# Nanobody variants against the bacterial monooxygenase YdhR

A phenylalanine at the end of a helix is the hub of this site on the bacterial monooxygenase YdhR, where all three complementarity-determining regions (CDRs) of a nanobody meet its ring. Nothing here has been assayed: the structures and all effects on binding are a model's predictions.

Target sequence: MFNTMETPMPATLLHIDFAFPGPWGSALAEACRDLAADIATEPGLRWKMWGEDPESGHASGEYLFDCREHAQRYLDKHLPRLAAFGATEVHARLFDINAPLSAATRAPVTA

Starting nanobody: QLQLQESGPGLVKPSETLSLTCTVSGGSIIGSWAFWGWIRQPPGKGLEWIGDISYFGITHYNPSLENRVTISVDTSKNQFSLKLSSVTAADTAVYYCARRTFITLDPLAFDVRGQGTLVTVSS

This is the structural model for those sequences.
Amino acid sequence: MFNTMETPMPATLLHIDFAFPGPWGSALAEACRDLAADIATEPGLRWKMWGEDPESGHASGEYLFDCREHAQRYLDKHLPRLAAFGATEVHARLFDINAPLSAATRAPVTA
Amino acid sequence: QLQLQESGPGLVKPSETLSLTCTVSGGSIIGSWAFWGWIRQPPGKGLEWIGDISYFGITHYNPSLENRVTISVDTSKNQFSLKLSSVTAADTAVYYCARRTFITLDPLAFDVRGQGTLVTVSS
């Protein structure tokens, strides 16, 4: 008789976007090399997509975390440093991954 | 290859303003995801963070000093500066300019530091 069923927790998408004055493109990649290496070691992070829109002066990050707890822990660390640096118009939100829909569109997710 | 060099007077009279400049070479202040900072070490004491600045002018100051400190950046000269007003003998210290990367909020977690310059406050 089953008394419980374990359901895997869904992976978590963290979205952050903000305004900053640049630089962009390869200059941004060089400026953020050490930050990217540090983020790559973030607990529970599976990947991050780095977005930029130089015309509007906005950047974004799309992070796939293994769970909400890890995503929230990172966000609590990252928001204060963005603010200290002077980023403005900061928006952040956590989403549960819809695994069937994401898989149907070939997203690199594991649920 | 990034190098930081402090410059300014080594002797300042009480009640006057201590003024130092840091010249950055081997790298650029503009576009850096970093904080350009000032720290000091009074004789026989540990390091004390004074404050820092980003390339577009966002400053943070040690609350114990904030009413007397001004940090500014001149990106065209690749320099940043410290002014500490109304100095007393307690402000005698070795002053260092330093860079701290965006990665950490610990103001003493600098990854590049100047040689330091002794500033003595004495009449």

Numbering runs sequentially along each chain and follows no antibody scheme. The central residue is the target's Phe85, flanked by a loop containing Phe20 and Pro21 and by helices bearing Leu35, Asp38 and Arg81. The nanobody's CDR1 meets hydrophobic residues around Phe20 and Phe85, CDR2 hydrogen-bonds to exposed backbone, and CDR3 lies across the helices. Each variant is made from and compared with the baseline, the best design up to that point. All mutations are in the nanobody.

## 1. S32P/S54G/H60G

S32P/S54G/H60G is expected to reduce affinity sharply. In the starting design, Ser32 of CDR1 grazes the target's Phe85, while in CDR2 Ser54 rests on that ring and His60 hydrogen-bonds to the target's Ala84 backbone. The variant cannot be placed reliably. Losing the histidine's bond and altering loop flexibility are both plausible causes.

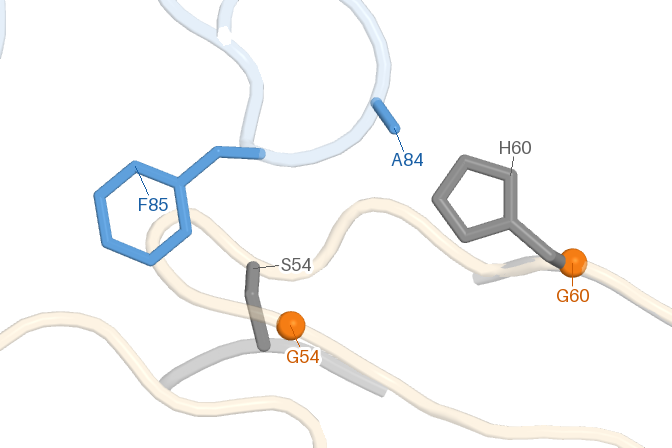
H60G and S54G laid onto the starting pose near target Ala84 and Phe85, with old side chains gray, new ones orange and target residues blue. Throughout, dashed lines are the polar contacts of just the one model drawn; the discussion ignores those that don't recur across predictions.

## 2. F56V

With F56V, the modelled interface improves, and the variant becomes the baseline. The CDR2 valine retains the phenylalanine's contacts with target Pro21 and Gly86 but gives up Phe85. Meanwhile, the nanobody's Ser54 gains a hydrogen bond to the Phe85 backbone, Tyr55 reaches that residue, and Trp33 reaches target Leu82. The smaller side chain probably lets its neighbours settle closer.

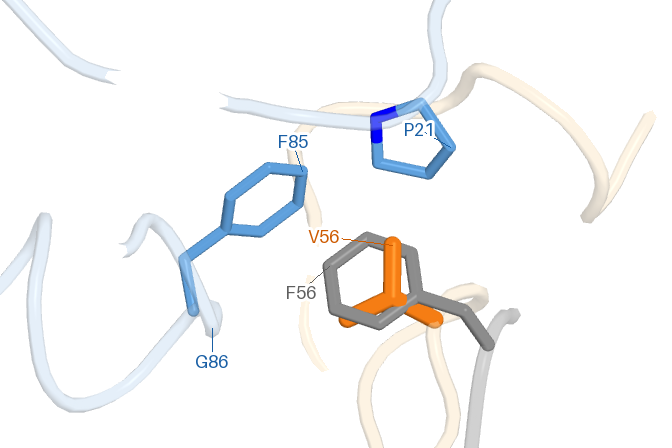
F56V beside target Pro21, Phe85 and Gly86.

## 3. W33L/S54N

W33L/S54N is predicted to be advantageous, and both mutations are carried forward. In CDR1, Leu33 keeps the target's Phe20, Cys32 and Phe85 and adds Ala31, but loses Phe18, Leu28 and Leu82. Asn54 preserves the serine's packing and backbone hydrogen bond at Phe85. These contacts neither explain the gain nor assign it to one mutation.

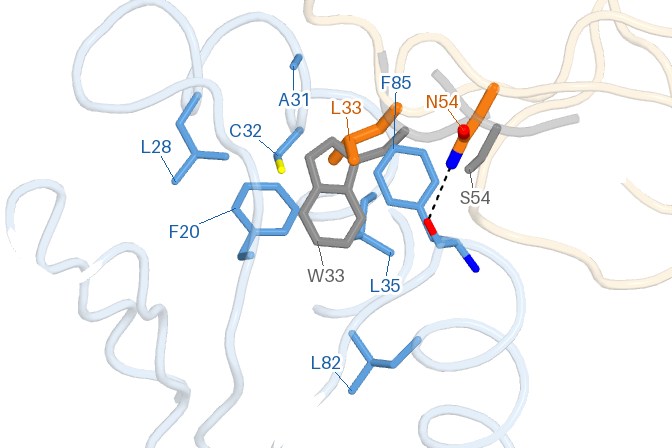
W33L and S54N among target Phe20, Leu28, Ala31, Cys32 and Phe85.

## 4. L33Y/F35Y/H60I

The modelled interaction gets much weaker with L33Y/F35Y/H60I, and no dependable binding geometry emerges. In the baseline, Leu33 occupies a hydrophobic patch, Phe35 covers the target's Ala84 and Phe85, and His60 bonds to the Ala84 backbone. Isoleucine cannot supply that side-chain hydrogen bond, and the tyrosines may bury unpaired hydroxyls.

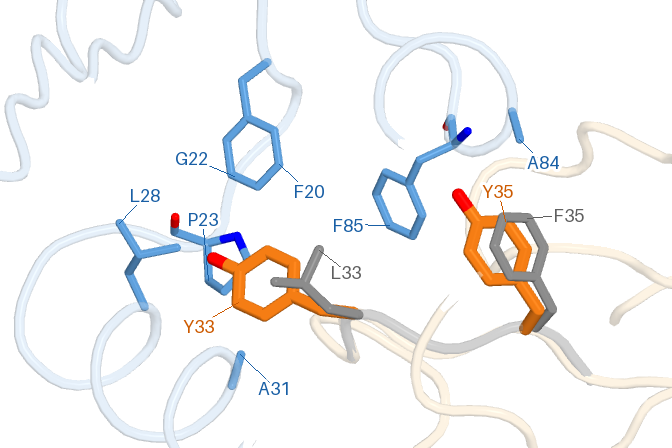
L33Y and F35Y laid onto the baseline pose near target Phe20, Ala31, Ala84 and Phe85.

## 5. L33I/T101L/I103Q

L33I/T101L/I103Q is expected to enhance affinity and becomes the new baseline. Ile33 meets the same target residues as leucine. In CDR3, Leu101 brushes the target's Asp34, whereas threonine has no steady partner. Gln103 keeps the isoleucine's packing against target Leu35 and Asp38 and its backbone hydrogen bond to Arg81, but leaves Asp34. The nanobody's Leu105 also loses target Pro80. A neutral amide may suit this charged edge better than a hydrocarbon, although this variant alone cannot apportion the gain.

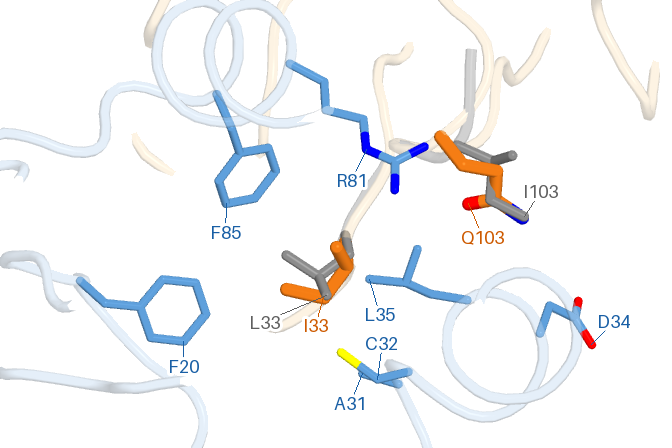
L33I and I103Q with target Phe20, Cys32, Asp34, Leu35, Arg81 and Phe85.

## 6. Q103I

The reversion Q103I is predicted to be highly damaging. Both side chains lie against the target's Leu35 and Asp38, and the backbone bond to Arg81 persists, although the nanobody's Ile33 loses target Cys32. The contacts hardly account for so large an effect. Still, the single mutation isolates a preference for glutamine in this background, perhaps because it is more compatible with the nearby charges.

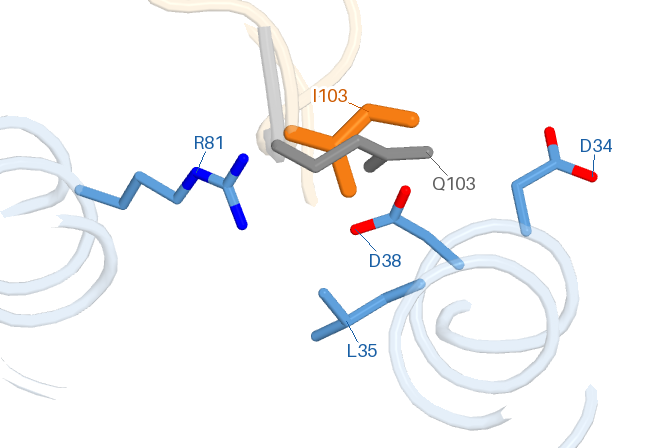
Q103I beside target Asp34, Leu35, Asp38 and Arg81.

## 7. I33L/I58T

The I33L/I58T variant is expected to be a weaker binder. Leu33 keeps the target's Phe20 and Phe85 but trades Ala31 and Cys32 for Leu35. In CDR2, Ile58 rests on target Gly86, whereas the shorter threonine only skims Ala84 through Gly86. Either change could loosen the fit.

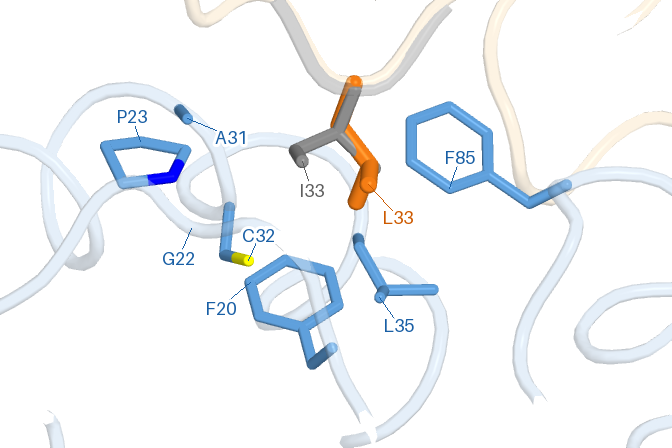
I33L among target Phe20, Ala31, Cys32, Leu35 and Phe85.

## 8. N54L/Y55L/F102W

With N54L/Y55L/F102W, the modelled interface deteriorates severely, and the nanobody's placement becomes uncertain. The baseline's Asn54 and Tyr55 hydrogen-bond to the target backbone at Phe85 and Gly22, respectively, which leucine side chains cannot do. Its Phe102 nestles among target Leu35, His78, Arg81, Leu82 and Phe85, where tryptophan may be too large.

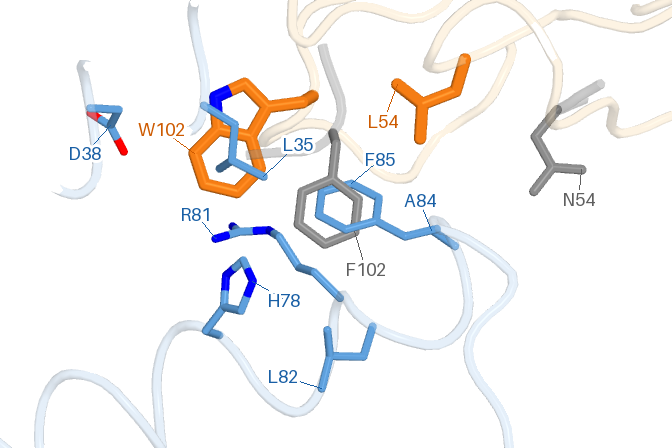
F102W and N54L laid onto the baseline pose near target Leu35, His78, Arg81, Leu82 and Phe85.

## 9. I33Y/V56L/F102Y

I33Y/V56L/F102Y is expected to reduce affinity greatly, and it yields no trustworthy complex. Ile33 and Phe102 normally occupy largely nonpolar surroundings next to the target's Phe85, and Val56 sits on target Pro21. Burying hydroxyls could be costly. Tyr33 also appears in variant 4, but its effect is isolated in neither case.

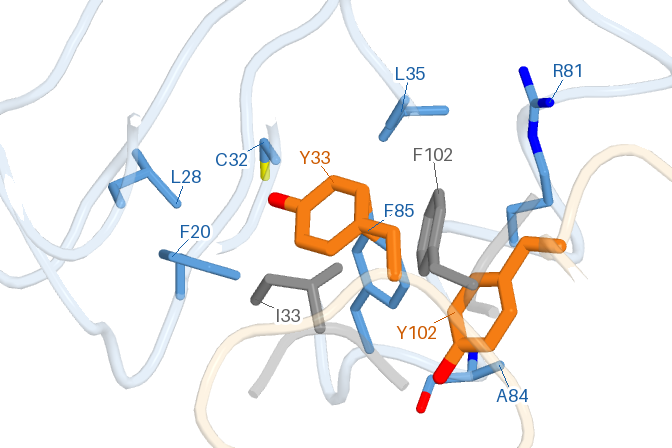
I33Y and F102Y laid onto the baseline pose near target Phe20, Cys32, Leu35, Arg81 and Phe85.

## 10. V56S/I58T/Q103I

V56S/I58T/Q103I makes the modelled interaction far weaker. Ser56 and Thr58 retain only glancing contact where valine and isoleucine meet the target's Pro21 and Gly86. Ile103 keeps its backbone bond and target Asp38 but shifts its packing from Leu35 to Arg81, while the nanobody's Leu105 regains target Pro80. Given variant 6, Q103I could be enough to explain the decline, with thinner CDR2 packing possibly contributing.

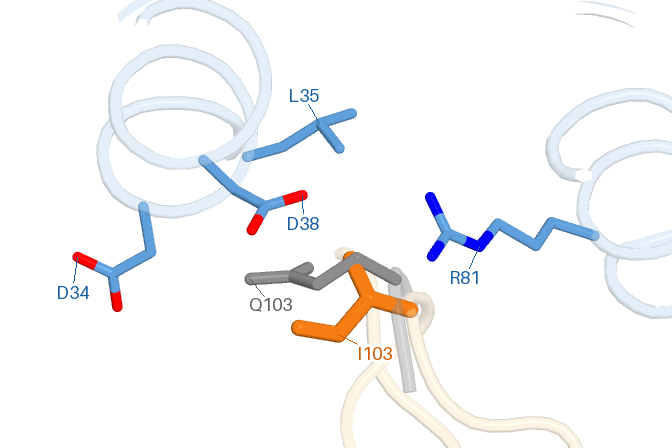
Q103I with target Asp34, Leu35, Asp38 and Arg81.

## 11. Y55L/L101D/Q103S

Y55L/L101D/Q103S is predicted to be strongly damaging. Leu55 touches the target's Pro23 and Phe85 but lacks the tyrosine's bond to Gly22. Ser103 merely rests against target Arg81, losing the hydrogen bond along with Leu35 and Asp38. Asp101 has no steady contact and may be repelled by target Asp34. The nanobody's Ile33 and Phe102 also lose Phe20 and Leu82, respectively, and new contacts from its Ile58 and Leu105 apparently do not compensate.

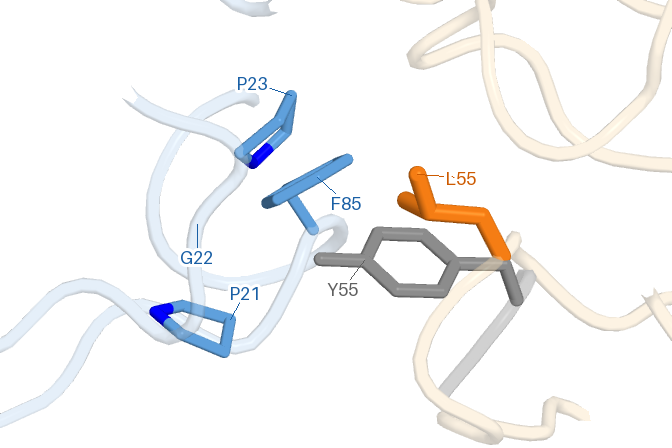
Y55L beside target Pro21, Gly22, Pro23 and Phe85.

## 12. I33W/L105Q

I33W/L105Q is predicted to be tolerated, with no clear gain, so the baseline stands. Trp33 adds the target's Phe18 and Leu82 while losing Ala31. The nanobody's Tyr55 and Val56 gain target Phe20, though Tyr55 leaves Phe85. In CDR3, Gln105 exchanges the leucine's packing on target Arg81 for a faint contact with Lys77. Gains and losses may simply balance.

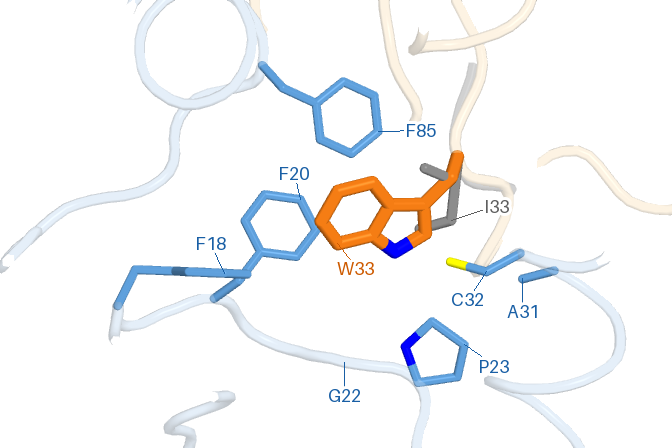
I33W among target Phe18, Phe20, Ala31, Cys32 and Phe85.

## 13. I33W/Q103I

The I33W/Q103I variant is expected to be a much weaker binder. Trp33 again reaches the target's Phe18 and Leu82, and CDR2 shifts as in variant 12. Ile103 keeps target Leu35 and Asp38 but loses the backbone bond to Arg81, and the nanobody's Phe35 parts from target Ala84. Variants 6 and 12 point to Q103I as the likely cause.

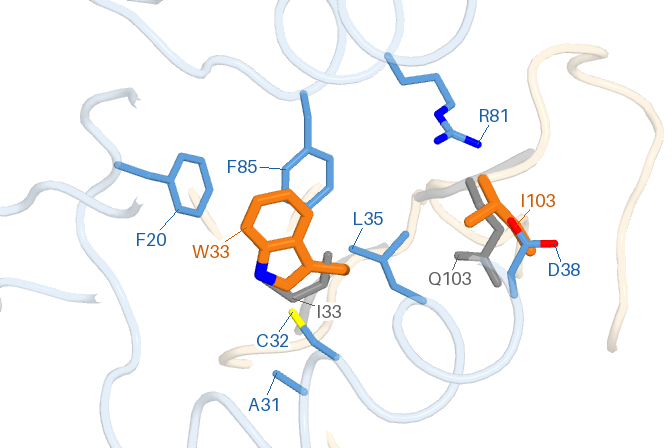
I33W and Q103I with target Phe20, Cys32, Leu35, Asp38, Arg81 and Phe85.

## 14. I30T/Q103K

The modelled interface deteriorates markedly with I30T/Q103K. Position 30 in CDR1 has no steady target contact before or after. Lys103 retains the target's Asp38 and the backbone bond to Arg81 but loses Leu35, while the nanobody's Leu105 gains target Pro80. A positive charge might complement Asp38, yet it also sits near Arg81, which may repel it. An indirect effect of I30T cannot be excluded.

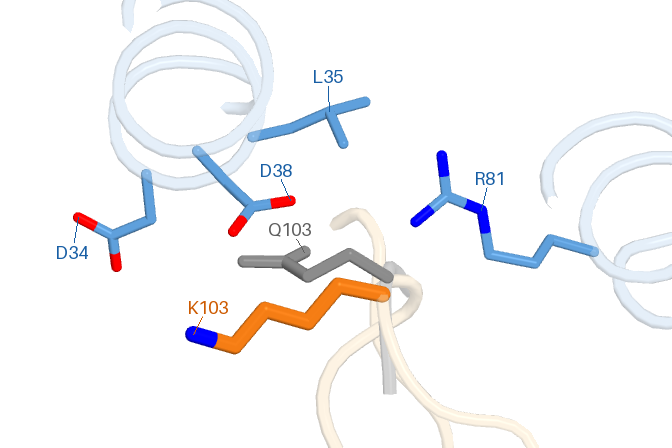
Q103K beside target Asp34, Leu35, Asp38 and Arg81.

## 15. S32T/Y55R

S32T/Y55R is expected to reduce affinity substantially, leaving the bound orientation unresolved. Ser32 has only marginal contact with the target's Phe85, whereas Tyr55 both leans on that residue and bonds to the Gly22 backbone. A flexible, charged arginine is probably a poor substitute in this dual role, although the threonine may also contribute.

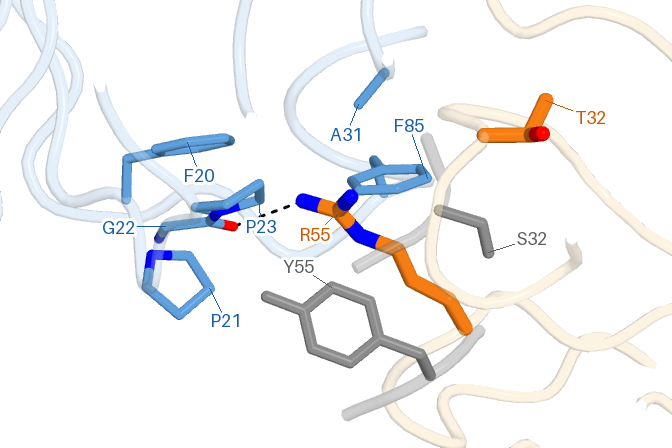
Y55R and S32T laid onto the baseline pose near target Phe20, Pro21, Gly22 and Phe85.

## 16. I58K/F102Q

With I58K/F102Q, the modelled interaction gets far weaker, and no convincing bound arrangement is found. Lysine puts a charge where Ile58 meets the target's Gly86, and glutamine replaces the ring lodged between target Leu35, Leu82 and Phe85. Lost hydrophobic packing at either position is a reasonable explanation.

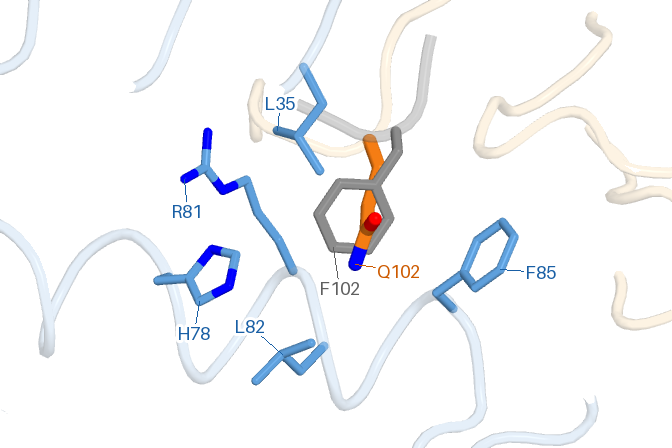
F102Q laid onto the baseline pose among target Leu35, His78, Arg81, Leu82 and Phe85.

## 17. I33W

I33W alone is expected to leave affinity about the same, and it is not carried forward. As in variant 12, tryptophan exchanges the target's Ala31 for Phe18 and Leu82, while CDR2 gains Phe20 and the nanobody's Tyr55 loses Phe85. Position 33 thus accommodates either side chain. By comparison, L105Q appears roughly neutral in variant 12, and Q103I accounts for the decline in variant 13.

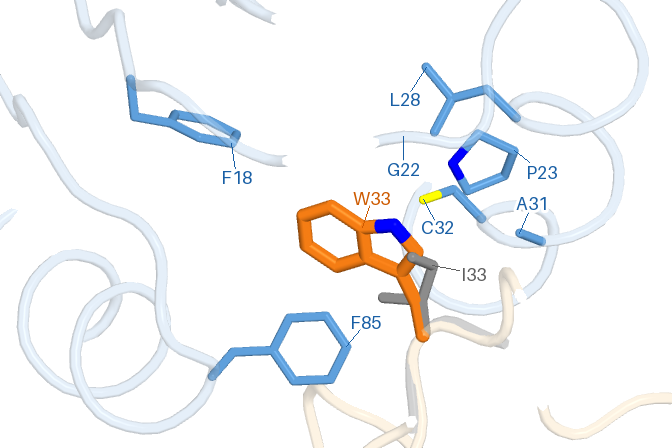
I33W with target Phe18, Leu28, Ala31, Cys32 and Phe85.

## 18. S32W/I33M/F102V

S32W/I33M/F102V is predicted to be very damaging, and its contacts cannot be assigned reliably. Tryptophan adds bulk where Ser32 just reaches the target's Phe85, and methionine makes the side chain facing target Phe20 and Cys32 more flexible. Valine is probably too short to span the helices as Phe102 does. The separate effects remain unknown.

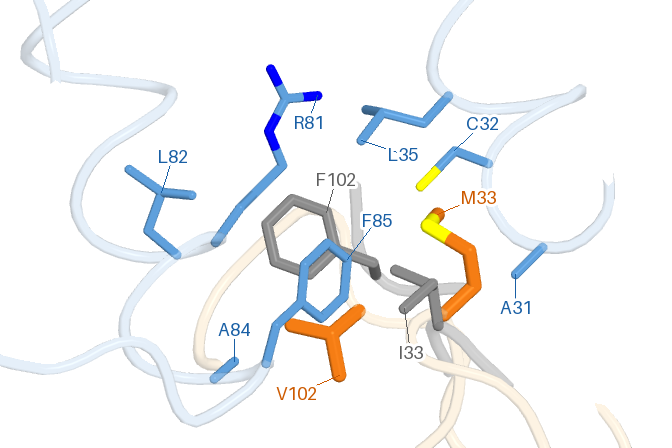
I33M and F102V laid onto the baseline pose near target Cys32, Leu35, Arg81, Leu82 and Phe85.

## 19. I33W/N54P/L105Q

The I33W/N54P/L105Q variant is expected to be a stronger binder and becomes the baseline. Trp33 keeps the target's Phe20, Cys32 and Phe85, loses Ala31, and adds Phe18, Leu28 and Leu35. Pro54 stays against Phe85 without the asparagine's hydrogen bond. Gln105 packs against target Lys77 in place of the leucine's Arg81, and the nanobody's Tyr55 gains target Pro21. Only N54P separates this design from variant 12, so proline earns the credit in this background, possibly by holding CDR2 in a favorable shape.

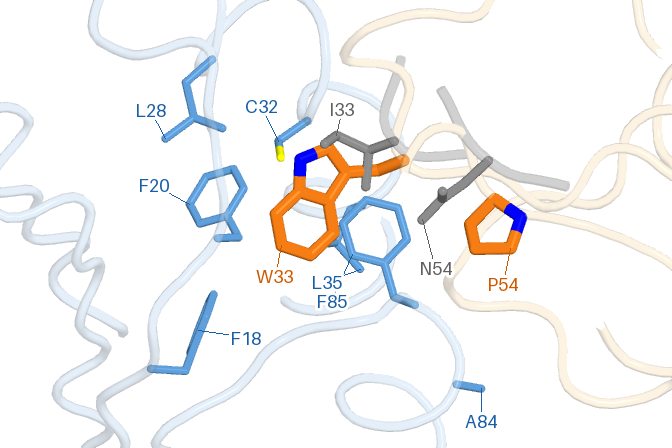
I33W and N54P among target Phe18, Phe20, Leu28, Cys32, Leu35 and Phe85.

## What YdhR asks of a binder

Variant 19 is the best design overall. It differs from the start by S54P/F56V/T101L/I103Q/L105Q, has a confidently modelled interface, and is expected to be a much stronger binder.

Final nanobody: QLQLQESGPGLVKPSETLSLTCTVSGGSIIGSWAFWGWIRQPPGKGLEWIGDIPYVGITHYNPSLENRVTISVDTSKNQFSLKLSSVTAADTAVYYCARRLFQTQDPLAFDVRGQGTLVTVSS

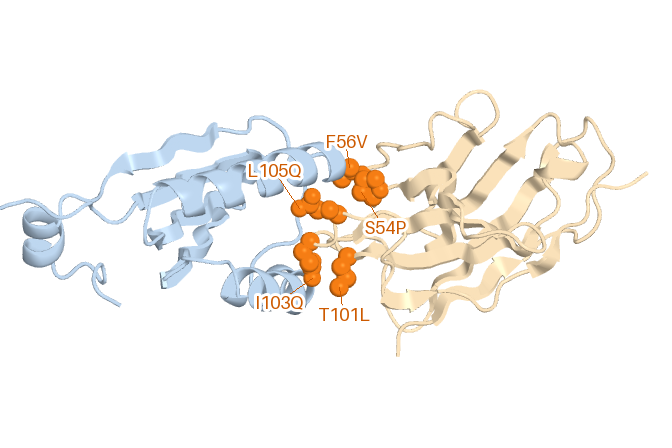
The final complex, with the target pale blue, the nanobody pale orange and side chains that differ from the start as orange spheres.

The predictions favor a hydrophobic enclosure around the target's Phe85, built from nanobody positions 33, 35 and 102. Isoleucine and tryptophan both serve at 33, with tryptophan accompanying Pro54 in the best design. Phenylalanine is the supported choice at 35 and 102. Every variant that replaces either ring, or puts tyrosine at 33, fares much worse, though always with other mutations present.

In CDR2, the predictions favor proline at 54, even at the cost of a hydrogen bond, and a compact valine at 56. They also support keeping Ile58 nonpolar and retaining Tyr55 and His60, which bond to the target backbone at Gly22 and Ala84. The evidence for these last three positions likewise comes from combined mutations.

At the charged edge formed by the target's Asp38 and Arg81, the predictions favor the neutral, polar glutamine at nanobody position 103. Position 105 accepts leucine or glutamine, and the contribution of Leu101 is never isolated. The clearest thing to avoid is isoleucine in place of Gln103, with serine and lysine also suspect there.